# Minibinder mutations against a T9SS type A sorting domain-containing protein

The target was a T9SS type A sorting domain-containing protein from Chitinophagaceae.

Target sequence: MKKLYITLILILTLTCGSFAQRVYSSNNAIEVMVKIIRFYPNPATSVINFEFEAVDKSYTFQIYNFLGKKMADEPIANNKLSYNLENYYRGLYIFQVRDKGGNIVESGKFQVVK

Starting binder, the first template: ESLAEKFRKRFRERVKSPEKRKLINELFKRKIGKKVEELSDEDIEKRFKVELSEEDFDAIIDQALEEIQ

Predicted structure:
Amino acid sequence: MKKLYITLILILTLTCGSFAQRVYSSNNAIEVMVKIIRFYPNPATSVINFEFEAVDKSYTFQIYNFLGKKMADEPIANNKLSYNLENYYRGLYIFQVRDKGGNIVESGKFQVVK
Amino acid sequence: ESLAEKFRKRFRERVKSPEKRKLINELFKRKIGKKVEELSDEDIEKRFKVELSEEDFDAIIDQALEEIQ
Repeated sequence: MKKLYITLILILTLTCGSFAQRVYSSNNAIEVMVKIIRFYPNPATSVINFEFEAVDKSYTFQIYNFLGKKMADEPIANNKLSYNLENYYRGLYIFQVRDKGGNIVESGKFQVVK
Repeated sequence: ESLAEKFRKRFRERVKSPEKRKLINELFKRKIGKKVEELSDEDIEKRFKVELSEEDFDAIIDQALEEIQ
């Protein structure tokens, strides 16, 4: 019997288990979210920009006026979405990030001033 | 004073015409389900899951005035 071989296998197994647990914990702590980093300007006059932490086309970005009129609805396909406000009256607008299931995962507001 | 009461107060300050008040209340009834005079804090706060403040009231009222033109 090769005692040394069995001992090396046990040491390797223990080391591998510790390493795997460490990597597993590290990977589980990392979460990439489709969140708005910033939006500007607010108040806005002619253009508003939205910057996202991550891109995920299964998520949608929607803009409504306060009365519920949908102004924008598109997938989050870029880290930055920009909107020309020519057809936006002055007022309060609401933006929403929705997941694949349509759940609101982030919302916010901006004003258009003219 | 509640957020909804502050909004109603600002609405009355900004919109003096009885005709415009009637039109905006009908608009809110259609779009939100309640007249301005009937809004609760929950009705305002839970529309689109955003926190409103007094800074937003004039923007909302301006948008309503534009809509009834």

All structures and binding outcomes here were predicted by computation, and none was measured.

## I32→V and D56→E

Mutating the binder's I32→V and D56→E made the modelled interaction much weaker. I32, in helix 2, had rested against target F66. D56, in helix 4, had touched target L92, formed a salt bridge with K109 and hydrogen-bonded to Q111. The variant could not be placed reliably, and either the shorter hydrophobe or the longer acid could have been responsible.

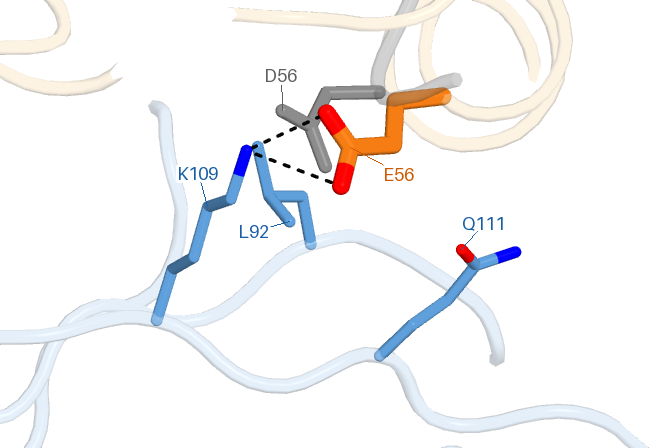
D56→E beside target L92, K109 and Q111, with the old side chain gray, the new one orange and target residues blue. Each close-up shows one of several predicted models, with close polar atoms joined by dashes; only those that persist from model to model count as bonds in the text.

## E51→K

With E51→K, the modelled interaction got stronger. This loop position hydrogen-bonded to target K109 through its backbone both before and after, while binder Q63 lost contact with target N65. Those contacts did not explain the gain. This variant became the template.

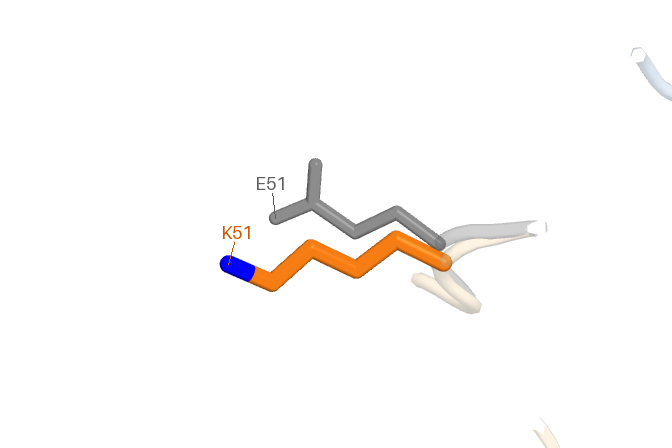
E51→K, with no target residue near enough to draw.

## E45→N

E45→N left the modelled interaction essentially unchanged. Neither side chain at this helix 3 position made lasting contact with the target, which probably explained the tolerance. Binder Q63 regained target N65 but lost a hydrogen bond to the L92 backbone. The mutation was not kept.

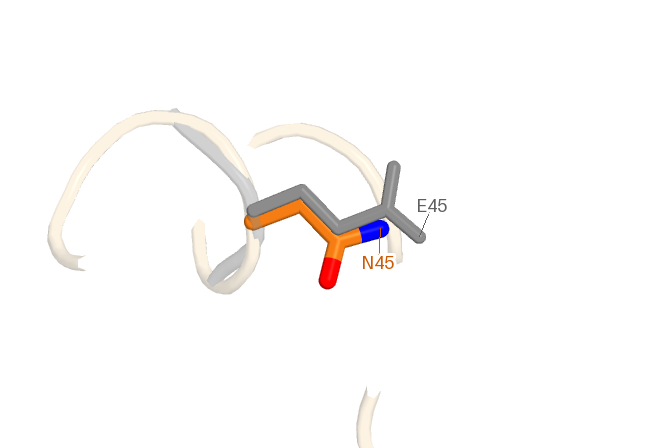
E45→N, with no target residue in drawing range.

## E55→G and D56→N

The pair E55→G and D56→N greatly weakened the modelled interaction, leaving no dependable placement. Binder E55 had bonded to target Q111 through its backbone, which glycine could also do, although glycine tends to loosen helices. Asparagine lacked the charge for D56's salt bridge to target K109. The two effects could not be separated.

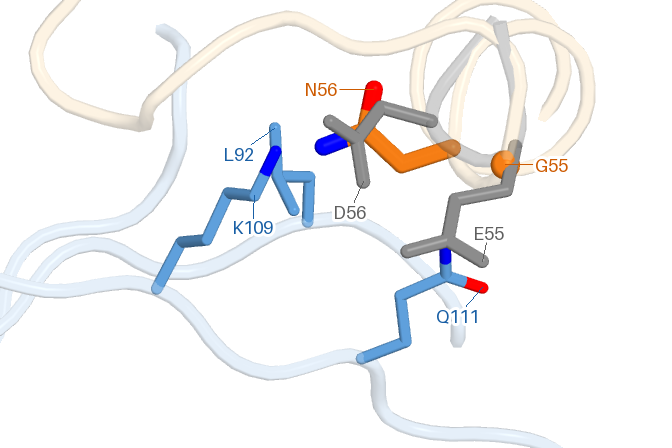
D56→N and E55→G laid onto the template's pose, near target L92, K109 and Q111.

## K51→R and E66→V

After K51→R and E66→V, the modelled interaction was weaker. Arginine preserved the backbone bond to target K109, and valine, in helix 4, still lay against target Y89. Binder I44 lost contact with target F66, but nothing tied the decline to one mutation, and both were dropped.

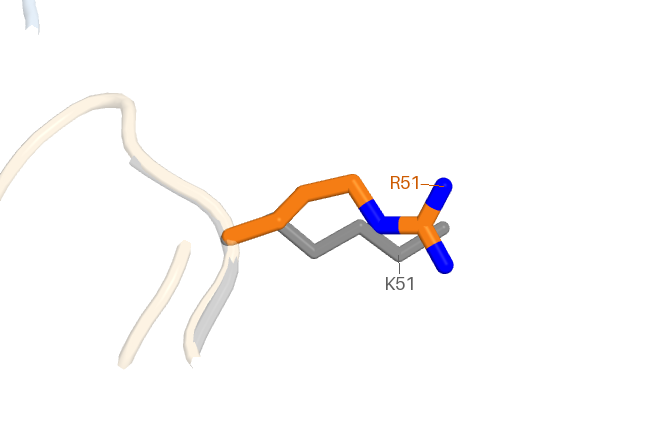
K51→R, with no target residue close enough to show.

## F48→V and D56→Y

Combining F48→V with D56→Y gave a far weaker modelled interaction and no trustworthy pose. Binder F48, in helix 3, had covered target F66 and I94, and valine offered much less hydrophobic surface. Tyrosine put a bulky, neutral ring where an acid had paired with target K109. Either could have upset the fit.

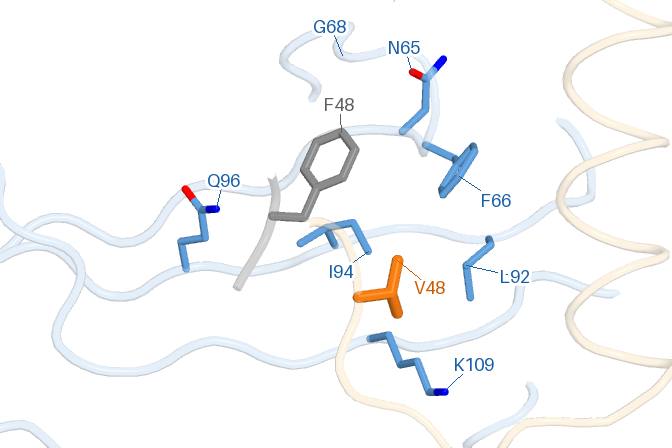
F48→V laid onto the template's pose, with target residues including F66, L92 and I94.

## F48→I and Q63→E

The modelled interaction weakened with F48→I and Q63→E. Isoleucine still reached target F66 and I94. In helix 4, Q63 had touched target G91 and L92 and bonded to the L92 backbone, whereas glutamate touched and hydrogen-bonded to N65. Binder R47 gained a bond to the target F66 backbone and V50 reached K109, while E67 left L67. This mixed exchange implicated neither mutation alone.

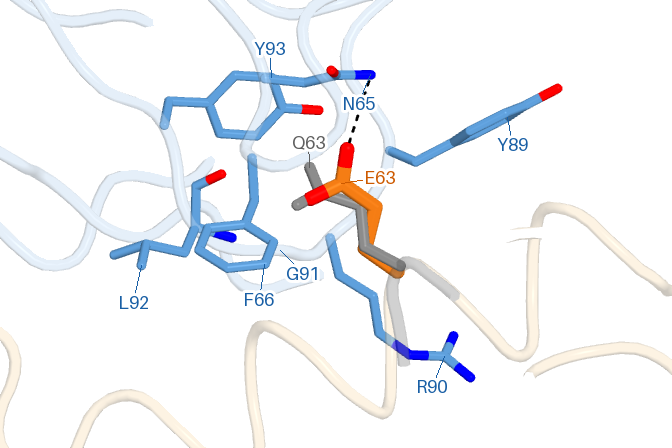
Q63→E among target residues including N65, G91, L92 and Y93.

## D56→G

D56→G on its own made the modelled interaction much weaker, and the binder's position became uncertain. Glycine removed the side chain that had engaged target L92, K109 and Q111, and may also have destabilized helix 4. This made position 56 a plausible contributor to the earlier losses involving it.

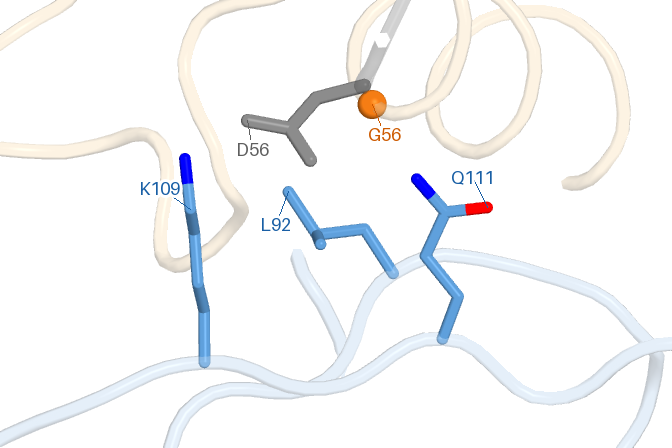
D56→G laid onto the template's pose, facing target L92, K109 and Q111.

## F48→I

Alone, F48→I weakened the modelled interaction sharply. Isoleucine retained target F66 and I94, but binder I32, I44 and L52 all lost F66, with I32 moving to target L67. The aromatic ring probably helped organize the hydrophobic cluster around F66. The milder loss alongside Q63→E suggested that glutamate had partly compensated in that setting.

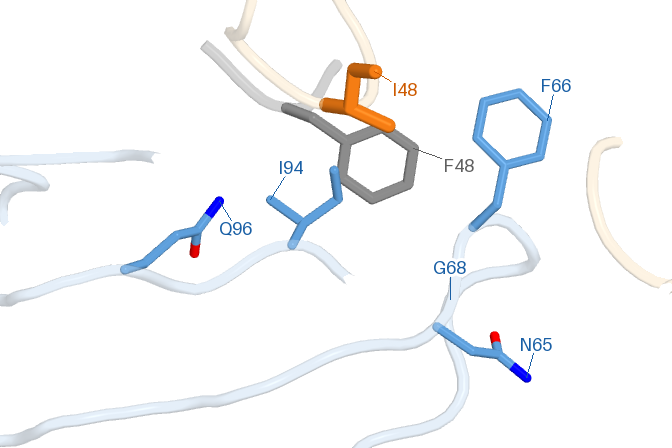
F48→I with target N65, F66, G68, I94 and Q96.

## V50→F

A much weaker modelled interaction followed V50→F. The loop valine had fitted against target I94, S107 and G108. Phenylalanine kept I94 but traded the other two for K109, and binder L52 lost target F66. The ring was probably too large for a loop lying so close to the target strand.

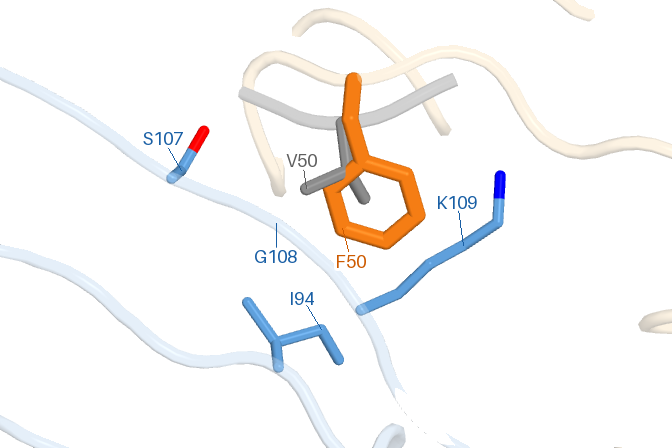
V50→F next to target I94, S107, G108 and K109.

## F28→L

F28→L left the modelled interaction far weaker. From helix 2, phenylalanine had reached both F66 and L67 in the target loop, while leucine only grazed L67. Hydrophobicity alone was apparently insufficient without the ring's reach.

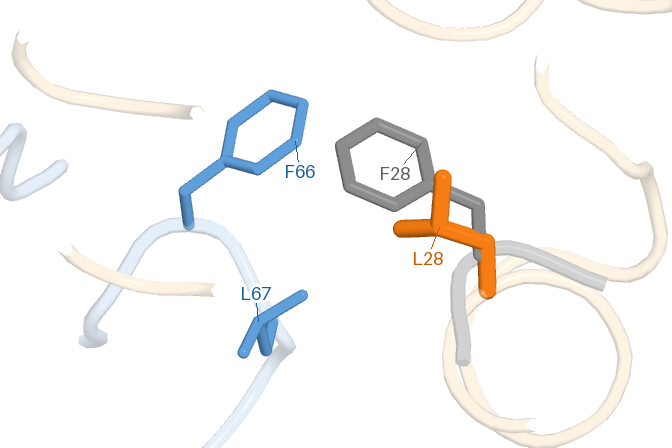
F28→L opposite target F66 and L67.

## E66→I

E66→I made no appreciable difference to the modelled interaction. Isoleucine leaned on target Y89 as glutamate had, suggesting that this contact did not need a negative charge. The template stayed the same.

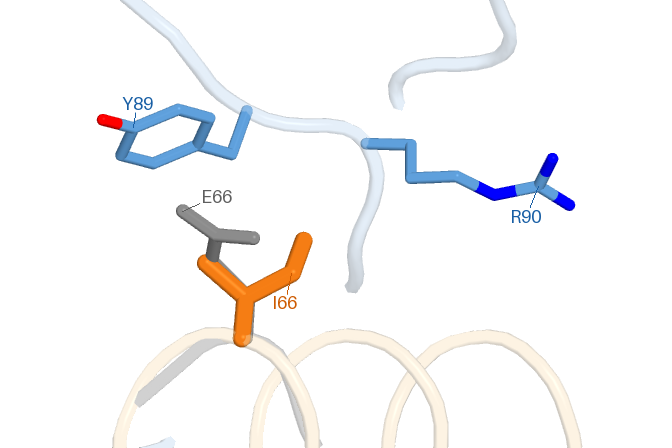
E66→I near target Y89 and R90.

## A59→N

With A59→N, the modelled interaction became much weaker and no convincing pose emerged. The alanine, in helix 4, had nestled against target G91, L92 and Q111. A larger, polar side chain probably could not fit where the helix approached so closely.

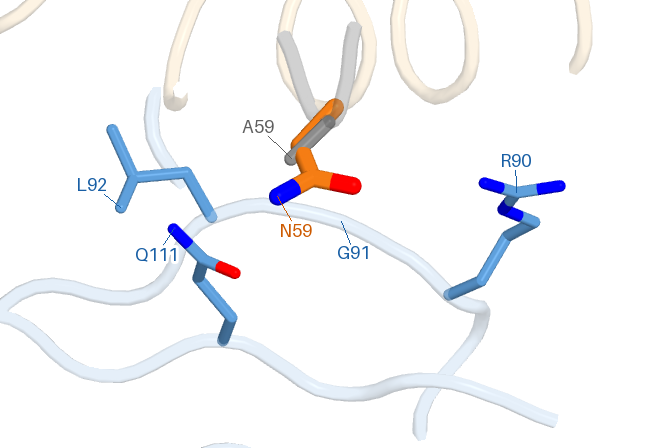
A59→N beside target R90, G91, L92 and Q111.

## E55→N and E66→Q

Together, E55→N and E66→Q strengthened the modelled interaction. Asparagine maintained the backbone bond to target Q111. Glutamine stayed against target Y89 and added a hydrogen bond to it, while binder I44 lost target F66. The new bond may have helped, as may removing two negative charges, but neither mutation was tested alone. Both joined E51→K in the template.

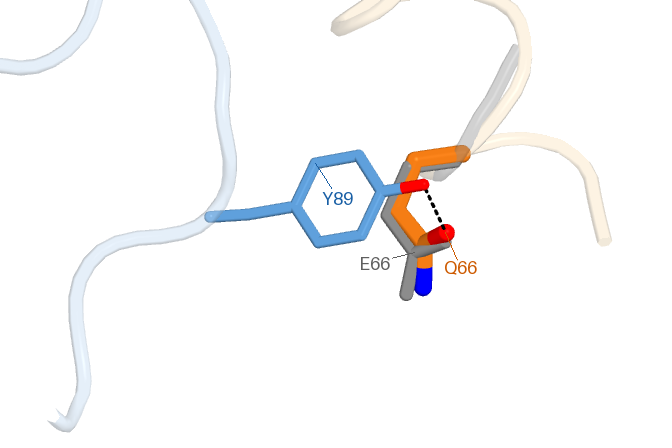
E66→Q with target Y89.

## F48→W and E67→D

The modelled interaction held about level with F48→W and E67→D. Tryptophan kept target F66 and I94, added Y64 and G68, and hydrogen-bonded to the F66 backbone. Aspartate, in helix 4, still touched target L67. Position 48 thus seemed to accept a larger aromatic, although the two mutations could have offset each other. Neither was retained.

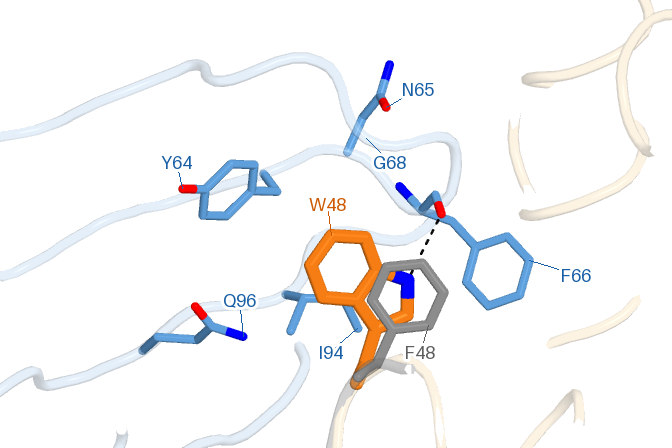
F48→W among target residues including Y64, F66, G68 and I94.

## L27→A and F28→R

Introducing L27→A and F28→R weakened the modelled interaction severely. Binder L27 had covered target L67 and F28 had met F66, but neither replacement held a persistent contact. The pose shifted, with binder I32 losing target F66 and K49 reaching I104. A small residue and a charged one were probably poor partners for this hydrophobic loop, though their shares were unresolved.

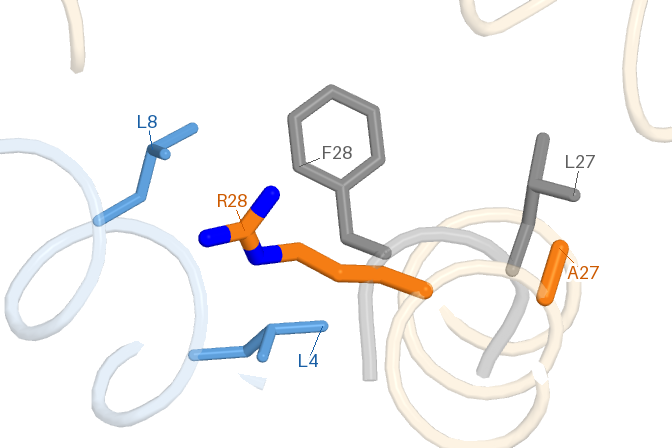
F28→R and L27→A, with the old binder laid onto the new pose and target L4 and L8 drawn.

## K31→P and Q63→M

K31→P with Q63→M produced a far weaker modelled interaction. Proline still touched target L67 but may have distorted helix 2, and neighboring binder I32 lost target F66. Methionine spread across target N65, F66, L67, G91, L92 and Y93, yet lacked glutamine's hydrogen bonds to Y93 and the F66 backbone. Either mutation could have outweighed the broader contact.

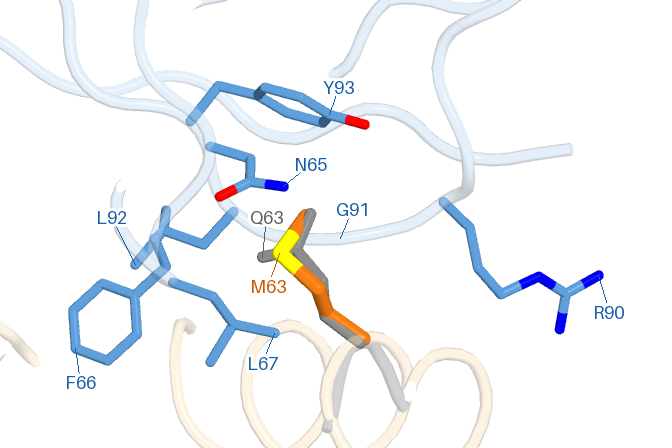
Q63→M with target residues including N65, F66, L92 and Y93.

## D56→F

On mutating D56→F, the modelled interaction got much weaker, and the binder could not be positioned with any certainty. Phenylalanine might suit target L92, but it could reproduce neither the salt bridge to K109 nor the hydrogen bond to Q111. Together with D56→G, this suggested a need for aspartate's polar chemistry and compact size.

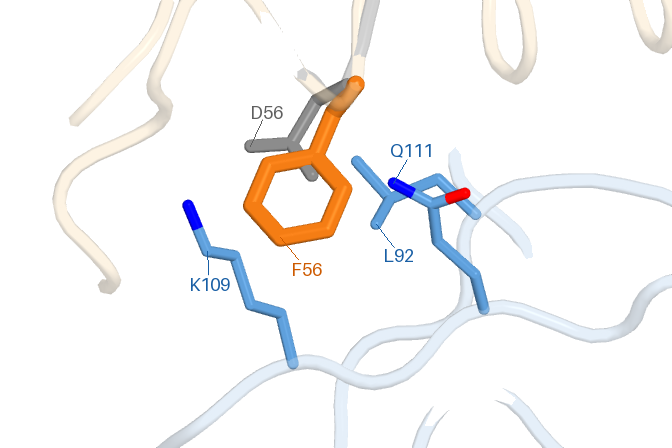
D56→F laid onto the template's pose, alongside target L92, K109 and Q111.

## The final design and what the target wanted

The best design carried E51→K, E55→N and E66→Q. Its interface was predicted with confidence, and its modelled interaction was much stronger than that of the starting binder.

Final sequence: ESLAEKFRKRFRERVKSPEKRKLINELFKRKIGKKVEELSDEDIEKRFKVKLSENDFDAIIDQALQEIQ

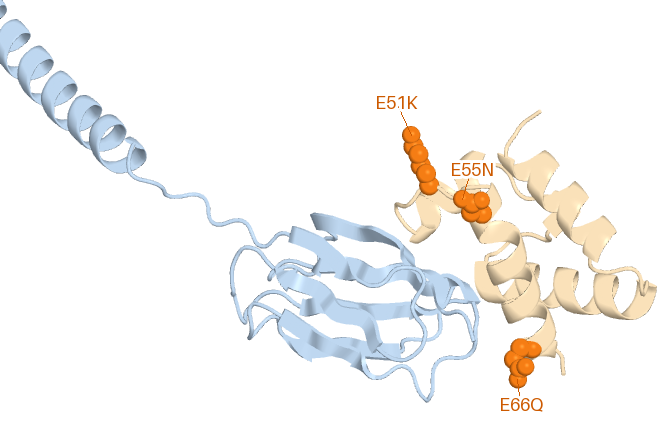
The final complex, with the target pale blue, the binder pale orange and side chains differing from the start as orange spheres.

The predictions favored a hydrophobic cradle for target F66 and L67, built from binder L27, F28, I32, F48, L52 and I60. Aromatic rings were preferred at 28 and 48, where leucine and isoleucine, respectively, fell well short.

Along the target strand from S107 to Q111, they favored backbone hydrogen bonds from binder positions 49, 51 and 55, with compact valine at 50. Lysine did better than glutamate at 51, for reasons the contacts left open.

In binder helix 4, the favored residues were aspartate at 56, facing target K109 and Q111, and small alanine at 59, against G91 and L92. Every variant that replaced either lost a reliable pose. The best design also paired binder D62 with target R90, a contact never tested by mutation, and used glutamines at 63 and 66 to hydrogen-bond to target Y93 and Y89.

The predictions argued against replacing binder D56, adding bulk at 50 or 59, and giving up the aromatic rings around target F66.